Mutating a minibinder against a peptidase C39-like domain

The binder covers a mixed surface on its target, a peptidase C39-like domain-containing protein from Chloroflexota. Aromatic and aliphatic side chains from helices, strands and loops form nonpolar patches, with arginines, a lysine and several acidic residues around them.

Target sequence: MPLRVLSVPHKVQEHEAGCLAACAQAVLSFLGVEQTQTNLNRILGLTSIGVPFRHIQRLTTLGVAVLLQRGEESDLRSAIDRNLPPILFVKTGDLPYWQDNTAHAVAMIGYGENTVLLADPQFVHSPQHIDWDALMLAWSEMDYYFALISR

Starting binder, a helical design of 68 residues: MSNAEYYKVFARLAREAGQPEEYIESKAKALPYLPEPYDPDSGLSPEEYIRELIRRHDYYRRRAEGKQ

Structure prediction before any mutation:
């Protein structure tokens, strides 16, 4: 199976705890809705310790639809097939390219048979290529929550 | 269900299921960021809900171990 890759612009987080806003900026830009991370962090309620994932639902004030739920691997494949890059909540200790273990948000931008492509706002390089099983383990640590933003 | 109530049940069930202590401790740090710890509309009791999450985690943990 060939790779499915969405042209999600890569956004590096501007605040140390601002991974969710950066993921949101990337996904919104992909949907044609341009926002600054400053504005997104204000909407999301960023503090020094970060943003609770449920605050992603506040982005409906921008006129987009937001679906936030738990899911399975098939939901992630379906999201990409629908051109809706999901934002995932993960523990970074299970990601092979991370050195620390912290709660973090990443955008999934593509997949293949054994590979997932992530836009990780912590890093300037994108995409990160990881095994499906590594993603699923990292995702399981945060109870399989994902968000879909759509117009 | 409060995060404290959820964690009590989670920690007990995860230990009974032989899950690594690092997974159990990591959950405590994750809970403030999660949308809701237990979904009352799931059709599952809190214990059934948490057992399912642990079962799925164990499945992926064993797969990751098997690839090393």
């Amino acid at each position: 199976m060939p790779l499915r890759v969405l042209s999600v612009p890569h956004k590096v987080q501007e605040h140390e705890a601002g991974c969710l806003a950066a993921c949101a900026q990337a996904v919104l830009s992909f949907l044609g809705v341009e926002q600054t991370q400053t504005n997104l962090n204000r909407i999301l309620g960023l503090t020094s310790i970060g943003v609770p994932f449920r605050h992603i639902q506040r982005l409906t004030t921008l006129g987009v639809a937001v679906l936030l739920q738990r899911g399975e691997e098939s939901d992630l494949r379906s999201a990409i097939d629908r051109n809706l890059p999901p934002i995932l909540f993960v523990k970074t200790g299970d990601l092979p390219y991370w050195q620390d273990n912290t709660a973090h948000a990443v955008a999934m931008i593509g997949y293949g048979e054994n590979t997932v492509l992530l836009a990780d706002p912590q890093f300037v390089h994108s995409p990160q290529h990881i095994d499906w099983d590594a993603l699923m383990l990292a995702w399981s640590e945060m109870d399989y929550y994902f968000a879909l933003i759509s117009r | 269900m409060s995060n404290a109530e959820y964690y009590k049940v989670f920690a007990r069930l995860a230990r009974e299921a032989g899950q690594p202590e690092e997974y159990i401790e990591s959950k405590a740090k994750a809970l403030p960021y999660l949308p809701e710890p237990y979904d009352p509309d799931s059709g599952l009791s809190p214990e059934e809900y948490i057992r399912e999450l642990i079962r799925r985690h164990d499945y992926y943990r064993r797969r990751a171990e098997g690839k090393q």

Every structure and every effect on binding described here is computed, not measured. Each round mutates the template, meaning the best design so far, and is compared with it.

Round 1. P32A replaces a proline in the binder's second helix that only grazes target Pro52 and Arg54. Predicted affinity is about unchanged, and the template stays. Ala32 just brushes Pro52, so this position probably contributes little to the interface.

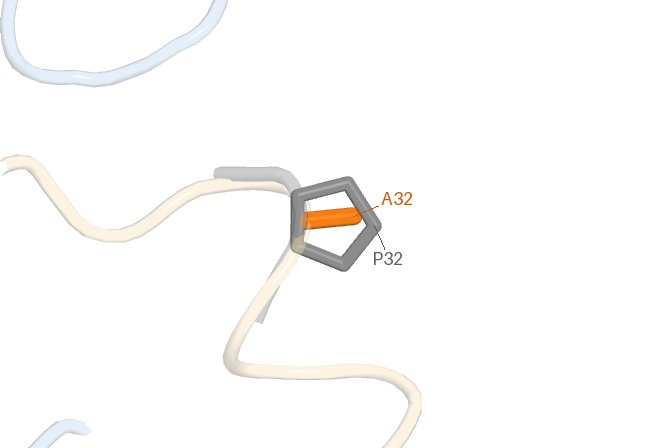
P32A, with no target residue near enough to draw; close-ups show the old side chain in gray, the new one in orange and target residues in blue. Dashes in these pictures mark polar contacts in a single prediction; a bond that most other predictions lack is treated as absent in the text.

Round 2. R56F changes a third-helix arginine that hydrogen-bonds to the backbone of target Gly71, rests on Tyr144 and lies near the like charge of Arg70. The result is a predicted loss, so Arg56 stays. Phe56 keeps only the Tyr144 contact, suggesting that the hydrogen bond is worth more than relief from charge repulsion.

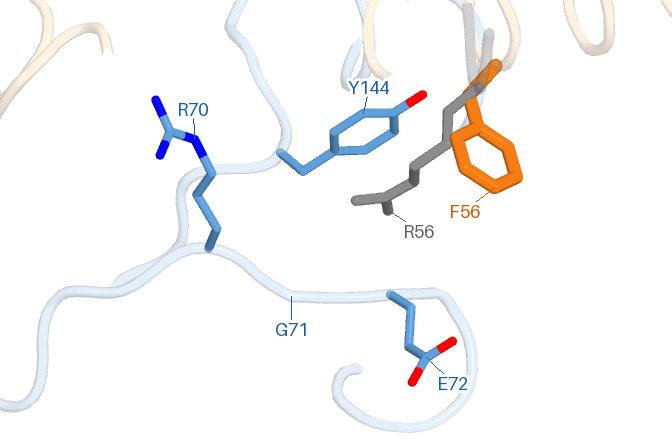
R56F beside target Arg70, Gly71, Glu72 and Tyr144.

Round 3. Y49F removes the hydroxyl from a third-helix tyrosine that lies against target Arg70 and hydrogen-bonds to it. Predicted affinity rises, and this design becomes the template. Phe49 still leans on Arg70, which now bonds to the backbone of binder Pro37. Removing the hydroxyl may free the arginine to take a better-placed partner.

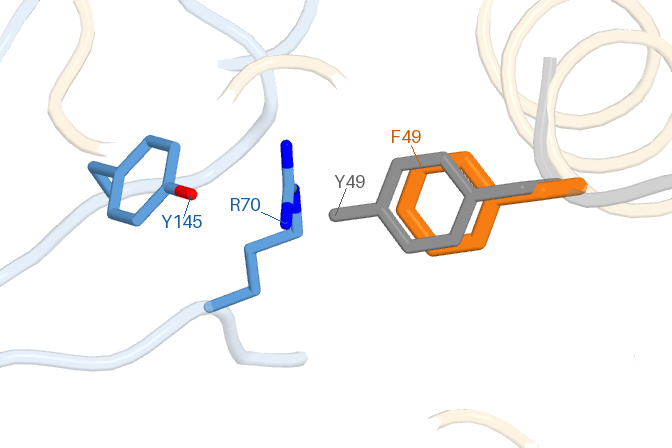
Y49F with target Arg70 and Tyr145.

Round 4. P35L alters a proline in the loop after the second helix, which nestles against target Phe53, Arg54, Leu68 and Tyr145 and bonds to Arg54 through its backbone. The variant scores below the template and is dropped. Leu35 touches only Arg54 and Tyr145 and lacks the hydrogen bond. Proline's compact, rigid ring probably fits this patch better.

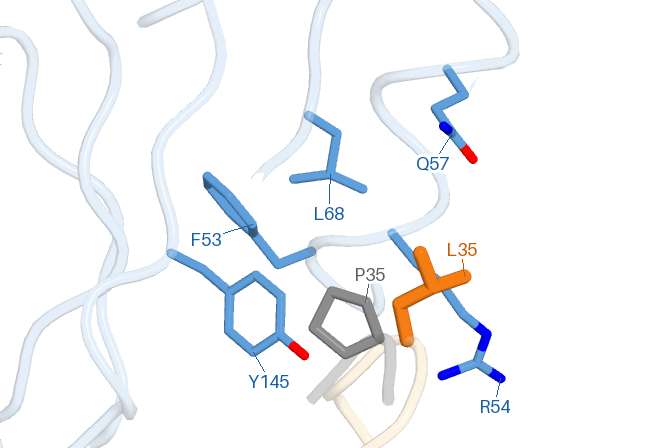
P35L among target Phe53, Arg54, Leu68 and Tyr145.

Round 5. Y33F and L34H come together. Binder Tyr33 hydrogen-bonds to the backbones of target Ile49 and Phe53 and touches Phe89, while binder Leu34 sits against target Phe89, Met142, Asp143 and Tyr145. Predicted affinity falls, and neither is kept. Phe33 loses the Ile49 bond but spreads along Ile49 to Pro52; His34 gains bonds to Arg54 and Asp143 but leaves Tyr145. A polar ring may suit this largely nonpolar spot poorly, though the round cannot separate the mutations.

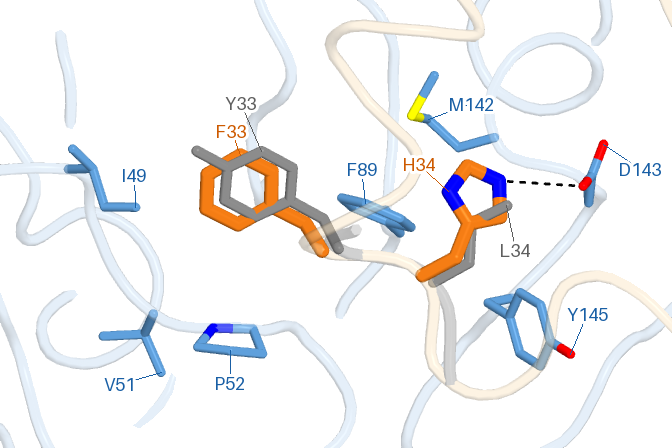
Y33F and L34H with target Ile49, Pro52, Phe89, Met142, Asp143 and Tyr145.

Round 6. K67E reverses the charge of a lysine near the binder's C-terminus that forms salt bridges with target Asp131 and Asp133. The variant scores about level with the template, which is retained. Glu67 finds no lasting partner, and binder His57 loses its bond to target Glu141. The bridges may be worth little because water competes for charges at an interface's edge.

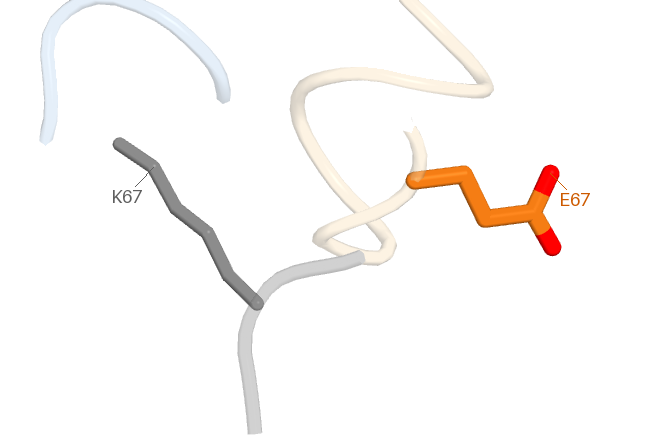
K67E, with the old binder overlaid on the new pose and no target residue near enough to draw.

Round 7. A64I and K67R change the end of the third helix, where Ala64 scarcely reaches target Leu137 and Lys67 pairs with Asp131 and Asp133. There is no clear predicted gain or loss, and the template stands. Ile64 contacts Asp133 and Leu137, Arg67 preserves the bridges, and binder His57 shifts its hydrogen bond from target Glu141 to Ser140. The added packing brings no evident benefit in this pairing.

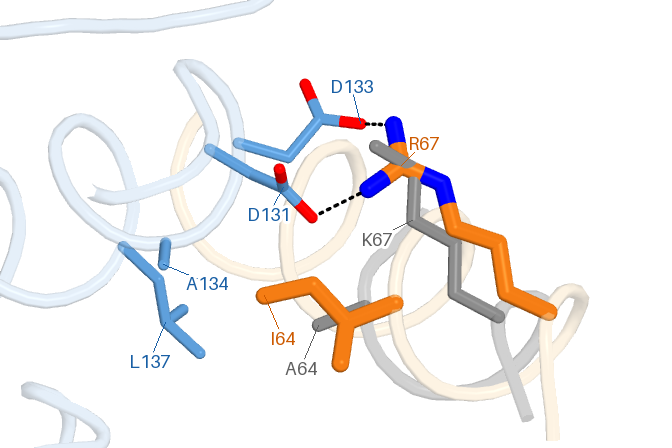
A64I and K67R near target Asp131, Asp133, Ala134 and Leu137.

Round 8. Y23F and K27A alter the second helix, where Tyr23 rests on target Glu141 and Lys27 forms a salt bridge with target Asp143. The predicted loss is large, and both are discarded. Phe23 keeps its contact, whereas Ala27 makes no stable one. The missing bridge is the likelier cause, although neither mutation is tested alone.

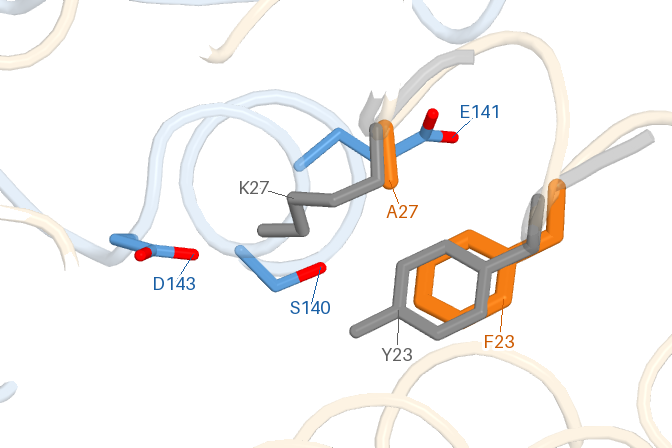
Y23F and K27A facing target Ser140, Glu141 and Asp143.

Round 9. R63E reverses a third-helix charge that lies against target Asp133 in a salt bridge. Predicted affinity holds roughly steady, so the template is unchanged. Glu63 now sits near a like charge, and binder His57 loses its bond to target Glu141. As in round 6, charge pairing at this end seems to matter little.

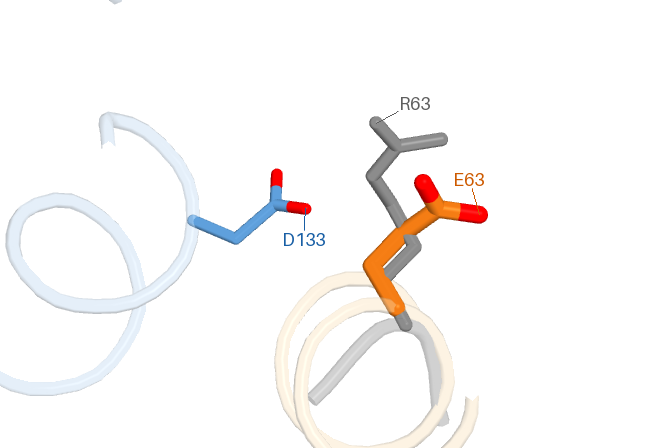
R63E next to target Asp133.

Round 10. L34I swaps the loop leucine touching target Phe89, Met142, Asp143 and Tyr145 for its isomer. The variant scores above the template and replaces it. Ile34 keeps all but Phe89. Elsewhere, binder Tyr33 reaches target Ala103, binder His57 reaches target Leu137, and target Glu141 bonds to binder Ser26 instead of His57. Branching nearer the backbone may settle the loop and adjust the whole fit.

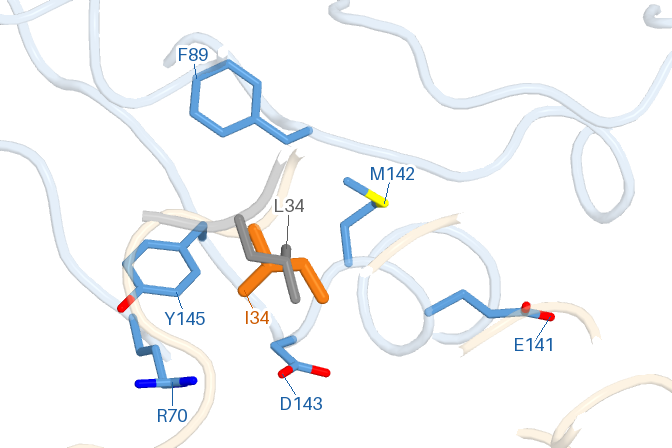
L34I with target Phe89, Met142, Asp143 and Tyr145.

Round 11. Y33F returns alone, at the end of the second helix, where Tyr33 now bonds to the backbone of target Ile49 and touches Phe53 and Ala103. Predicted affinity hardly moves, and Tyr33 stays. Phe33 instead contacts Val51 and Phe89 and bonds backbone to backbone with Phe53. The hydroxyl appears dispensable, which points to L34H in round 5, albeit on a different template.

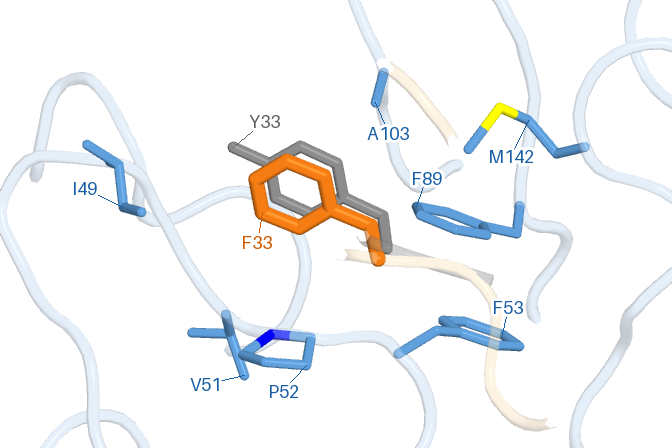
Y33F among target Ile49, Val51, Phe53, Phe89 and Ala103.

Round 12. R63E is repeated on the current template, where Arg63 still pairs with target Asp133. The two designs score about the same, and the arginine remains. Glu63 again lies close to Asp133, while binder His57 slips off target Leu137. Tolerance in both backgrounds strengthens the inference that this bridge adds little.

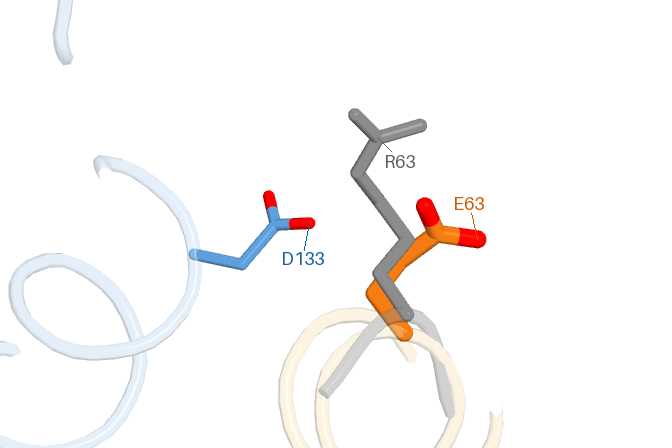
R63E and target Asp133.

Round 13. Y6Q changes a first-helix tyrosine in faint contact with target Asp143, and I34E replaces the isoleucine lying on Met142, Asp143 and Tyr145. Predicted affinity falls sharply, and the template is kept. The binder cannot be placed reliably, so there are no new contacts to interpret. A carboxylate beside Asp143 and nonpolar side chains is plausibly costly, but Y6Q could also disturb the binder's fold.

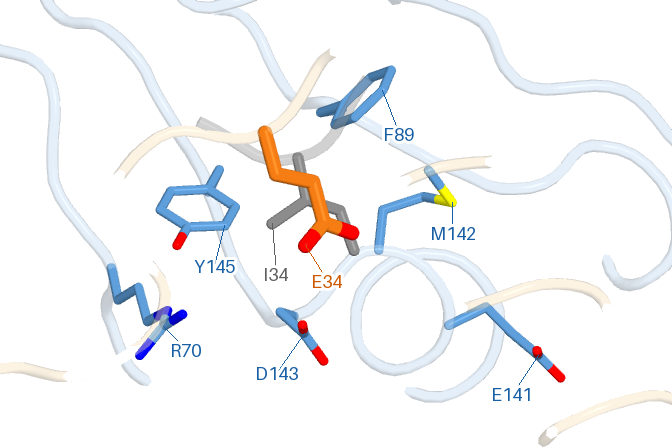
I34E with target Phe89, Met142, Asp143 and Tyr145.

Round 14. I34M changes that same isoleucine, while H57R replaces a third-helix histidine that touches target Leu137 and Ser140 and bonds through its backbone to Tyr144. The pair scores far below the template and is dropped. Met34 adds Phe89 to the isoleucine's contacts, and Arg57 adds a salt bridge with Glu141. However, binder Ser26 loses its bond to target Lys91, and binder Tyr33 changes partners. Longer side chains may displace their neighbours, but the contacts do not explain so large a loss.

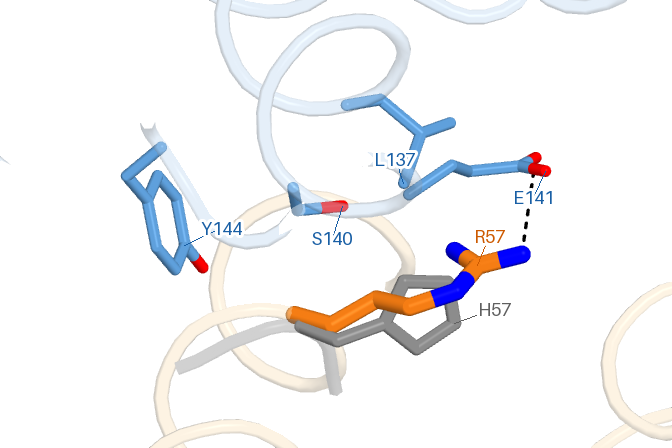
H57R beside target Leu137, Ser140, Glu141 and Tyr144.

Round 15. F49D and A64V alter the third helix, where Phe49 lies on target Arg70 and Ala64 grazes target Leu137. Together they give a predicted gain and enter the template. Asp49 forms a salt bridge with Arg70, Val64 meets Asp133 and Leu137, and binder Leu53 gains contact with Arg70 and Asp143, though the backbone of binder Glu36 releases Arg70. Similar packing by Ile64 brought no gain in round 7, hinting at the new bridge, but neither mutation is isolated.

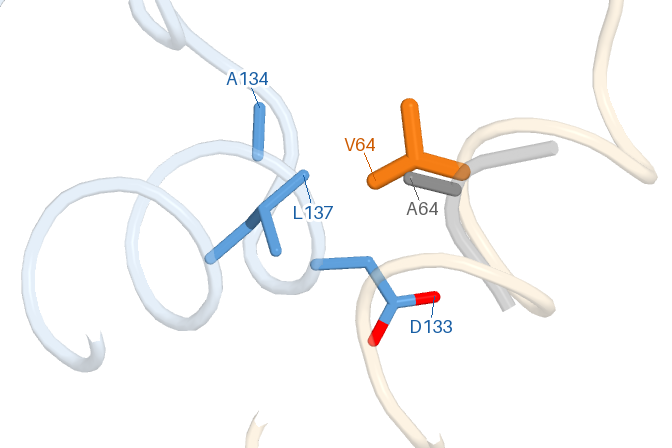
A64V near target Asp133, Ala134 and Leu137.

Round 16. S26T changes a second-helix serine that hydrogen-bonds to target Lys91, Asn101 and Glu141, and P37N changes the loop proline whose backbone bonds to target Arg70. Predicted affinity falls, so neither is carried forward. Thr26 merely touches Glu141, Asn37 has no persistent contact, and binder Tyr33 loses its bond to target Ile49 along with some packing. New bonds from binder Tyr6 and Glu22 apparently fail to compensate, and either mutation could be responsible.

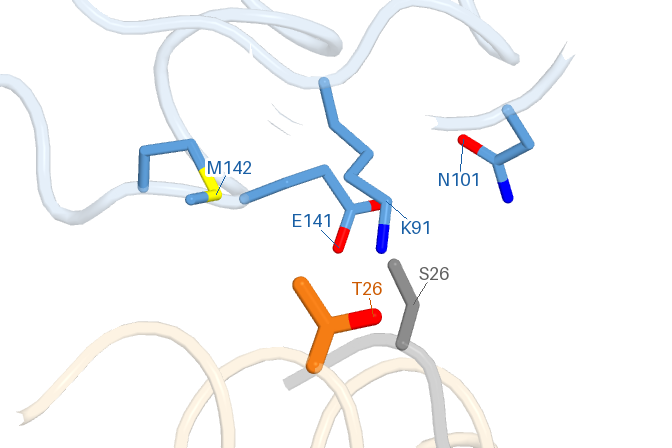
S26T with target Lys91, Asn101, Glu141 and Met142.

Round 17. P35A trims the loop proline seated against target Phe53, Arg54, Leu68 and Tyr145. A predicted loss follows, and the template stands. Ala35 no longer reaches Phe53, and binder Tyr33 also stops packing against that residue. With both a larger and a smaller replacement scoring lower, proline's shape and backbone restraint are probably what count.

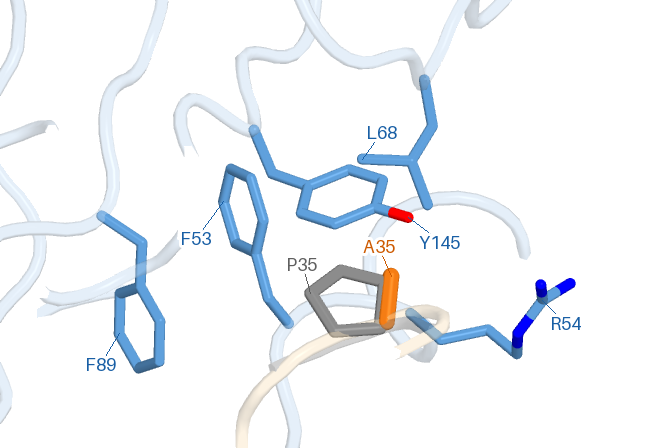
P35A among target Phe53, Arg54, Leu68 and Tyr145.

The best design is the template from round 15. It carries L34I, Y49D (by way of Phe49) and A64V, has a confidently modelled interface, and scores far above the starting binder in predicted affinity.

Final sequence: MSNAEYYKVFARLAREAGQPEEYIESKAKALPYIPEPYDPDSGLSPEEDIRELIRRHDYYRRRVEGKQ

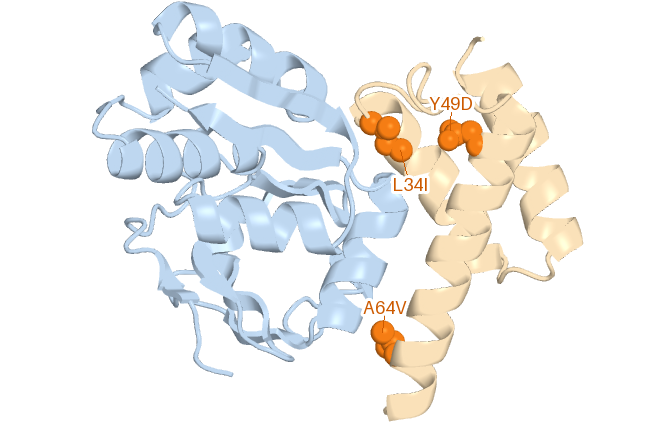
The final complex, with the target in pale blue, the binder in pale orange and side chains that differ from the start as orange spheres.

Against this target, the predictions favor a closely fitted nonpolar segment where the binder's second helix runs into its loop. That means an aromatic ring at position 33, isoleucine at 34 against target Met142 and Tyr145, and proline at 35 against target Phe53 and Leu68. In the third helix, binder Leu53 and Tyr60 cover target Tyr144, Met136 and Leu137, though neither is varied.

Around this packing, the predictions favor complementary polar groups, including binder Arg56 at the backbone of target Gly71. Paired mutations give less direct support to binder Lys27 opposite target Asp143, Asp49 opposite target Arg70 together with Val64 on target Leu137, and keeping binder Ser26, Pro37 and His57. Binder positions 63 and 67 each tolerate charge reversal despite their salt bridges.

The predictions argue against leucine or alanine at binder position 35 and phenylalanine at 56. More tentatively, they disfavor polar or acidic residues at 34, removing the charge at 27, and lengthening 34 and 57 together, even when the longer side chains add contacts.